# Mutating a nanobody against a DMP19 family protein

Our target was a DMP19 family protein from Faecalibacillus, possibly just one domain of it.

Target sequence: MYLRLCDLCEYGYELDQINDYQINFWLVYNFNGETGNGGVEQFLYNCHDQVDITLQTLQDVHLENSTRYLAESKEICPEKIEMYSNDEITEKLNQKDDTYYDESERECNTFLLQYLKENKEHFMKES

Starting nanobody, numbered sequentially along the chain: QVQLQESGGGLVQAGGSLRLSCAASGTIFSTLTMGWYRQAPGKERELVAGINVIGITNYADSVKSRFTISRDNAKNTVYLQMNSLKPEDTAVYYCAARELGSDRYLYWGQGTQVTVSS

The two are predicted to dock like this:
């Protein structure tokens, strides 16, 4: 039995309901989902408070292409700004989108499947 | 080197409120799981409240609904709002931090005394 990822947006769970394995999974899952939906500009805007921990997690779990992709994107747009409010920033970030579709997306999807498989006991609710 | 400094402790009457603050330096604050512990005389240190890197909170049963942990990553600060204080809440309160993936809190403040008079 899994903790459903959409349930992470609703608080009120028991103490210790989310463990560090689930946090690692969610950070990679959320990065991949936001970036796949609206490009890295969407991730930088919607998830601004999680950019640093996401980058650290991508590095710690050895997703080298995703780490480089996010690090370079953060250098282009280090501050939270409204999406599409600066055409130069948007254009530079859009040039990174090919890197996402060529390298980062596959890397993240492969990791997420393997991480679940290898750490299955940490994603099951106690019964 | 991570440094944590608590403030906001003091003497308060039962039923009153206090707000503790903990300022962090020496690291990227947004990557830390933060917690408040307390220790009453002759008792073991116990977790009061925690807040992780994605903002999910947890509380000891004895303080649930009365205490609220929050964080402000822009100010490198974690807070503990303590309402409806009871004499049994009297303790030294410690700010603590751990890195994601660590199984224990490794960084600790010096503590701030909270005394609740009956």
């Amino acid at each position: 039995m899994y903790l459903r990822l959409c349930d992470l947006c609703e608080y009120g769970y028991e103490l210790d309901q989310i463990n560090d394995y689930q946090i690692n999974f969610w950070l990679v899952y959320n990065f991949n989902g936001e970036t796949g939906n609206g490009g890295v500009e969407q991730f930088l805007y919607n998830c601004h408070d999680q950019v640093d921990i996401t980058l650290q997690t991508l590095q710690d779990v050895h997703l080298e292409n995703s780490t480089r992709y996010l690090a370079e994107s953060k250098e282009i747009c280090p501050e939270k700004i409204e999406m599409y409010s600066n055409d130069e920033i948007t254009e530079k970030l859009n040039q990174k989108d090919d890197t996402y579709y060529d390298e980062s997306e596959r890397e993240c999807n492969t990791f997420l499947l393997q991480y679940l498989k290898e750490n299955k006991e940490h994603f099951m609710k106690e019964s | 080197q991570v440094q944590l400094q608590e403030s906001g402790g003091g003497l308060v009457q039962a039923g009153g409120s206090l707000r503790l603050s903990c300022a962090a330096s020496g690291t990227i604050f947004s990557t830390l799981t933060m917690g408040w512990y307390r220790q009453a005389p002759g008792k073991e240190r116990e977790l009061v409240a925690g807040i992780n890197v994605i903002g999910i909170t947890n509380y000891a049963d004895s303080v649930k609904s009365r205490f609220t942990i929050s964080r402000d990553n822009a100010k490198n600060t974690v807070y503990l709002q303590m309402n409806s204080l009871k004499p049994e809440d009297t303790a030294v309160y410690y700010c603590a931090a751990r890195e994601l993936g660590s199984d224990r809190y490794l960084y600790w403040g010096q503590g701030t005394q909270v005394t609740v008079s009956s």

Every structure and binding change you will meet here was computed by a model, not measured.

## 1. L106G

The L106G variant, set against the starting nanobody, was a stronger predicted binder. Neither leucine nor glycine at this CDR3 position kept steady contact with the target, so contacts could not tell us why. This became our parent sequence, meaning the best design so far.

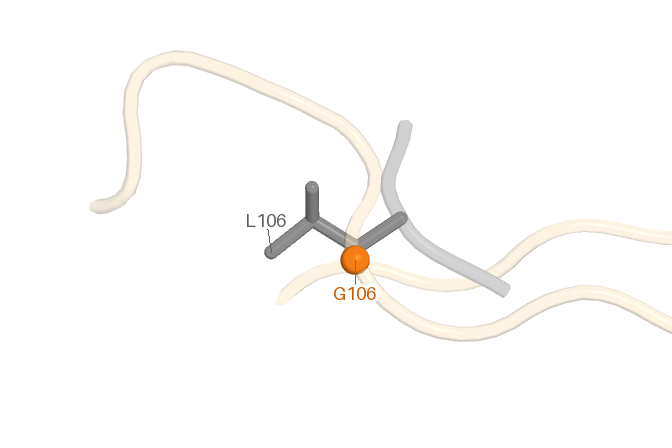
L106G, with no target residue near enough to draw; close-ups show old side chains in gray, new ones in orange and target residues in blue. Here and below, any dashes link polar atoms that lie close in one sampled model; the text goes by what most predictions agree on, which may be fewer bonds.

## 2. T31I/I56S/E99R/L100F

With T31I/I56S/E99R/L100F applied, predicted binding was sharply reduced, and the model could not place the nanobody reliably. In the parent sequence, Thr31, Ile56 and Leu100 all packed against the target, while Glu99 had no steady partner. We could not assign the loss to any one mutation.

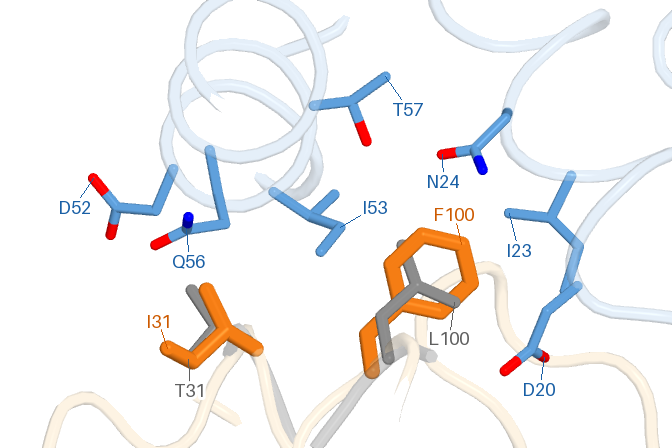
L100F and T31I, with target residues including Asp20, Ile23, Asp52 and Ile53.

## 3. N52Y/T57S/L100F/G101N

By the model's reckoning, N52Y/T57S/L100F/G101N bound far more weakly, with no trustworthy pose. Asn52 had rested against the target's Ile23, and the backbone of Gly101 had hydrogen-bonded to its Asp20. Three of the replacements were larger, so crowding was one possible explanation.

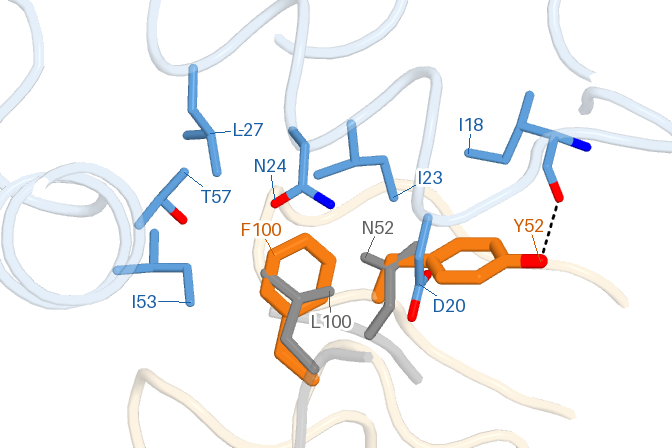
L100F and N52Y, with target residues including Ile18, Asp20, Ile23 and Ile53.

## 4. I54L/I56G

The short version for I54L/I56G: likely no real change in binding. In CDR2, Leu54 kept isoleucine's contact with the target's Trp26 but traded Leu27 for Leu15 and Ile23. Gly56 gave up packing on the target's Gly12, Tyr13 and Ile18, while neighbouring Thr57 gained a backbone hydrogen bond to its Asp16. Perhaps gains and losses balanced. We kept the parent sequence.

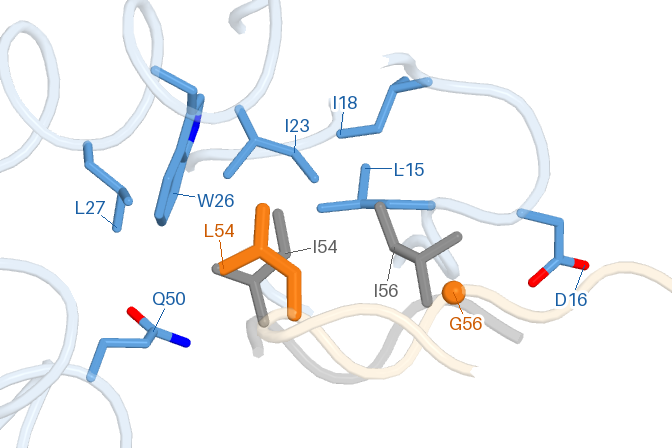
I54L and I56G, with target residues including Leu15, Asp16, Ile18 and Trp26.

## 5. L100D

Incorporating L100D was predicted to reduce affinity greatly. Leu100, in CDR3, had nestled against the target's Asp20, Ile23 and Ile53. Aspartate instead put a negative charge close to the negative Asp20. Repulsion, together with lost hydrophobic packing, was the natural inference.

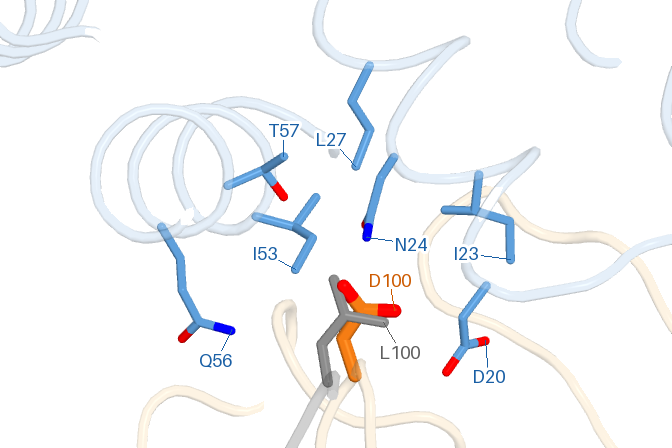
L100D, with target residues including Asp20, Ile23 and Ile53.

## 6. S30H/V53T

The S30H/V53T variant, set against the parent sequence, was a much weaker predicted binder, and its placement was uncertain. Ser30 had grazed the target's Asp49, Asp52 and Ile53, and Val53 had packed on that same isoleucine. Histidine's bulk or threonine's polar hydroxyl might have disturbed this patch.

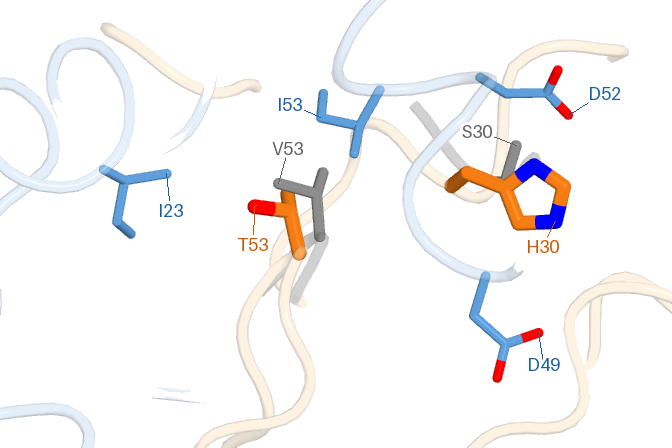
S30H and V53T, with the target's Ile23, Asp49, Asp52 and Ile53.

## 7. I54Y/T57K/R98K/G101Y

With I54Y/T57K/R98K/G101Y applied, binding was presumably much reduced, and no dependable complex emerged. Ile54 had leaned on the target's Trp26 and Leu27, while Arg98 had formed a salt bridge with its Asp20. Lysine preserved the charge, but with two new tyrosines and another lysine present, we could not judge that swap separately.

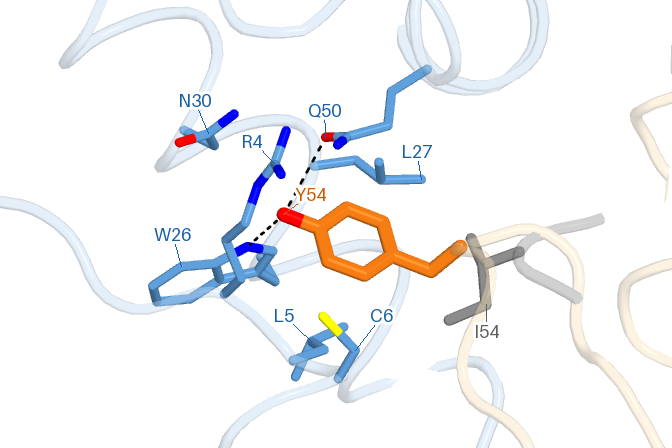
I54Y, with target residues including Trp26, Leu27 and Gln50.

## 8. L100F

By the model's reckoning, L100F alone was a weaker binder than the parent sequence. Phenylalanine retained leucine's contacts with the target's Asp20, Ile23 and Ile53, and even reached Asn24. Notice that touching more did not help. The rigid ring probably fitted less well than branched leucine, though it cost less than aspartate had.

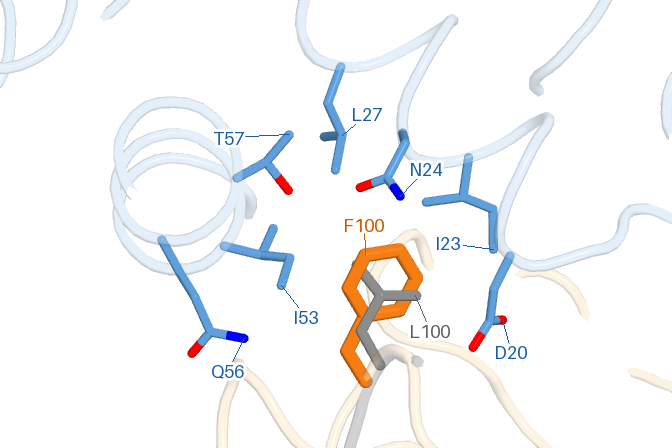
L100F, with target residues including Asp20, Ile23, Asn24 and Ile53.

## 9. S30V/V53L/R98H/L100H

The short version for S30V/V53L/R98H/L100H: likely far worse binding, without a credible pose. Histidine is mostly uncharged at neutral pH, so it plausibly made a poor substitute for Arg98's salt bridge, and it is more polar than Leu100. The other mutations, both beside the target's Ile53, could also have contributed.

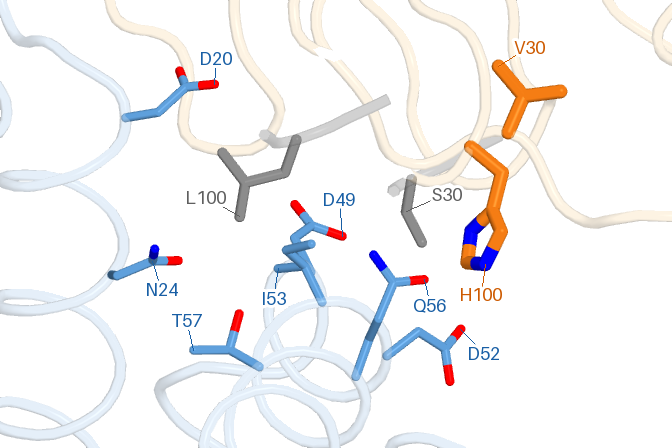
L100H and S30V laid onto the earlier design's pose, with target residues including Asp20, Asp52 and Ile53.

## 10. I28S/R98Y/L100F/S102D

Incorporating I28S/R98Y/L100F/S102D cut predicted affinity steeply and left the binding mode unresolved. Ile28 had packed on the target's Asp52, and Ser102 had brushed its Asp20. The variant removed Arg98's positive charge and included the unfavorable Phe100, so several causes were possible.

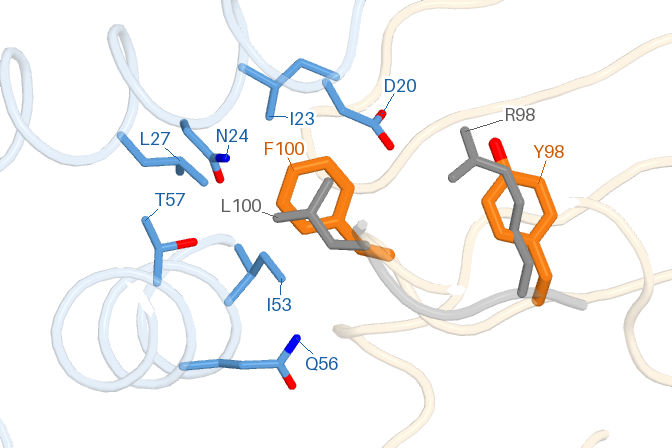
L100F and R98Y, with target residues including Asp20, Ile23 and Ile53.

## 11. I28N/T31W/V53L/L100R

The I28N/T31W/V53L/L100R variant was a far weaker predicted binder than the parent sequence, and could not be positioned with confidence. Thr31, Val53 and Leu100 had all converged on the target's Ile53. Enlarging them together may have overfilled that space.

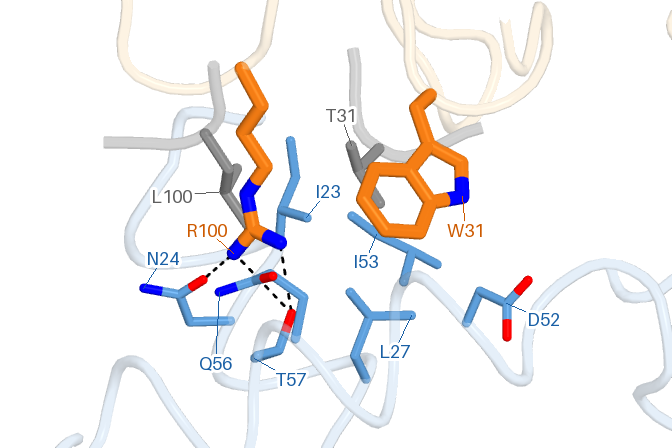
L100R and T31W, with target residues including Ile23, Asp52, Ile53 and Gln56.

## 12. T31D/N52Q/L100F/G101M

With T31D/N52Q/L100F/G101M applied, binding was presumably greatly reduced, and the modelled arrangement was unreliable. Thr31 had sat against the target's Asp52, where another acid might be repelled. The remaining mutations added bulk around the target's Ile23 and Asp20, leaving the cause open.

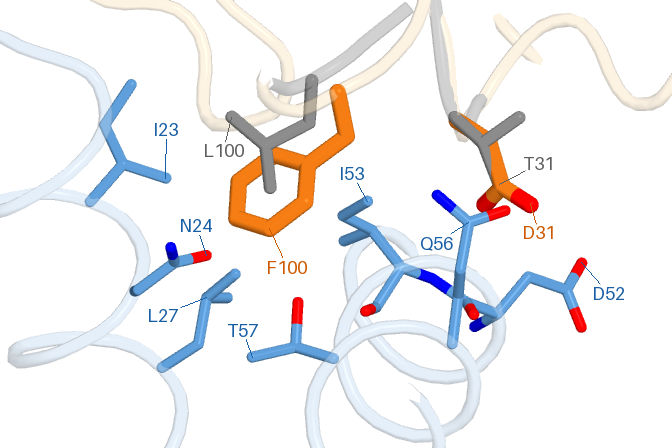
L100F and T31D laid onto the earlier design's pose, with target residues including Ile23, Asp52 and Ile53.

## 13. T33I/S102E

By the model's reckoning, T33I/S102E was a stronger binder. Ile33, in CDR1, just reached the target's Asp20, where threonine had made no steady contact. Glu102 only skimmed that aspartate, as serine had. Such faint contacts did not explain the gain. Both mutations entered the parent sequence.

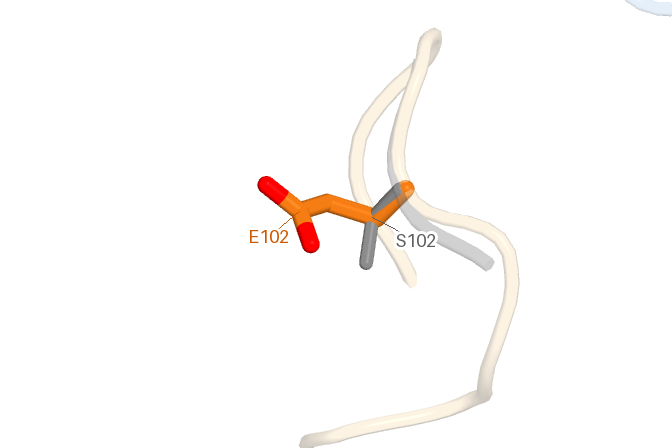
S102E, with no target residue near enough to draw.

## 14. S30N/R98Y

The short version for S30N/R98Y: likely much worse binding, with no convincing pose. Ser30 had touched the target only lightly, whereas tyrosine could not reproduce Arg98's salt bridge to the target's Asp20. Every variant replacing that arginine had fared badly, although none changed it alone.

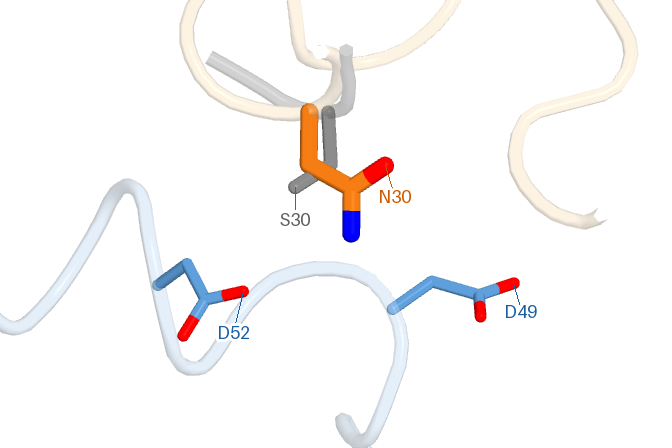
S30N, with the target's Asp49 and Asp52.

## 15. T31S/N58L

Incorporating T31S/N58L was predicted to lower affinity substantially. Thr31 had packed on the target's Asp52 and Ile53, but serine, one methyl group smaller, hardly reached them. Leu58 also lost asparagine's light contact with the target's Asp16 and Gln17. Either loss might have mattered.

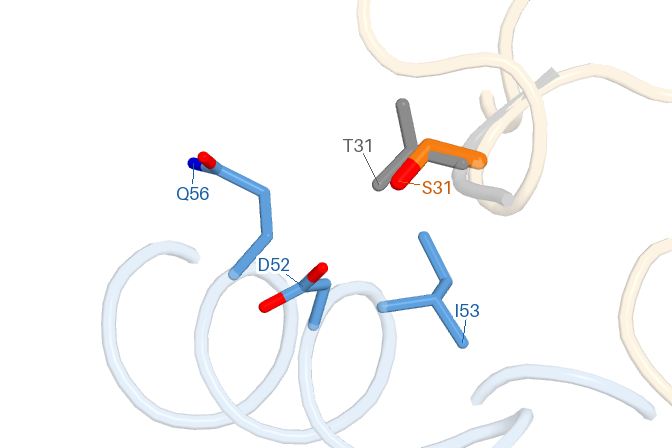
T31S, with the target's Asp52, Ile53 and Gln56.

## 16. S30T/I56G/E99R/D103E

The S30T/I56G/E99R/D103E variant, set against the parent sequence, was a stronger predicted binder. Thr30 kept serine's light contacts, Gly56 gave up packing on the target's Ile18, and neither Arg99 nor Glu103 engaged steadily.

The new bonds appeared elsewhere. Thr57 paired backbone to backbone with the target's Gln17, and framework Asn73 hydrogen-bonded to its Asp49. Thr57 had also gained a bond in round 4, so glycine may have let CDR2 settle closer, though no mutation here was tested alone. We kept all four.

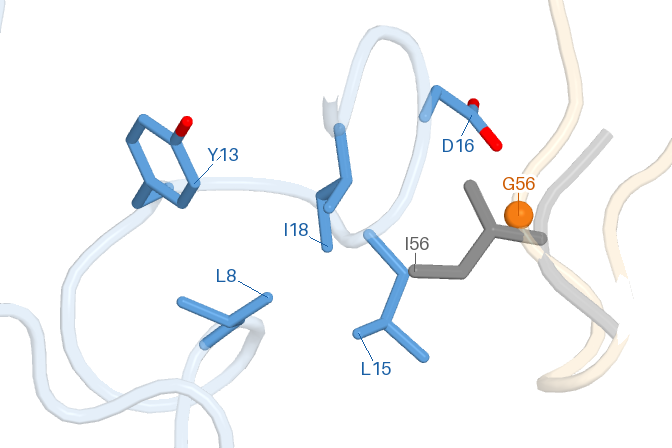
I56G, with target residues including Tyr13, Leu15, Asp16 and Ile18.

## What this target wants

The best design carried S30T/T33I/I56G/E99R/S102E/D103E/L106G. It had a confidently modelled interface and was predicted to bind far better than the starting nanobody.

Final sequence: QVQLQESGGGLVQAGGSLRLSCAASGTIFTTLIMGWYRQAPGKERELVAGINVIGGTNYADSVKSRFTISRDNAKNTVYLQMNSLKPEDTAVYYCAARRLGEERYGYWGQGTQVTVSS

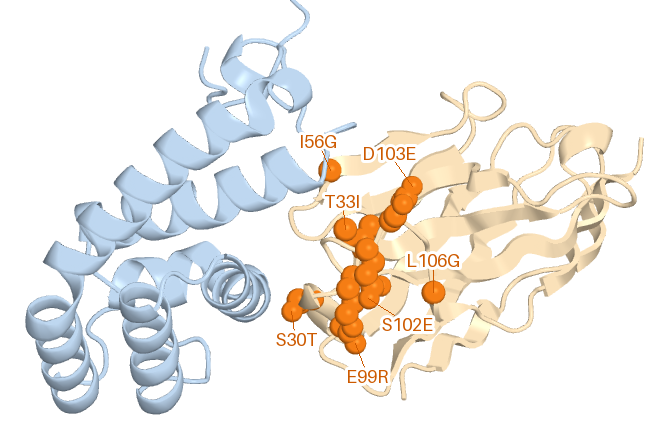
The final complex, with the target in pale blue, the binder in pale orange and side chains that differ from the start as orange spheres.

So what should you take home? The predictions favored keeping the central contacts and varying their surroundings. At the target's Asp20, that meant a salt bridge from Arg98 and a backbone hydrogen bond from Gly101. The clearest preference was for branched, hydrophobic Leu100 against the target's Ile23 and Ile53.

Around these, the favored design used compact side chains: Ile28 and Thr31 on the target's Asp52, Asn52 on its Ile23, Val53 on its Ile53, and Ile54 on its Ile18 and Trp26. Polar Thr57, next to Gly56, hydrogen-bonded to the target's Asp16 and Gln17, as Asn73 did to its Asp49.

The predictions argued against an acid or an aromatic ring at binder position 100 and, less directly, against replacing Arg98 or Thr31, or enlarging several central residues at once.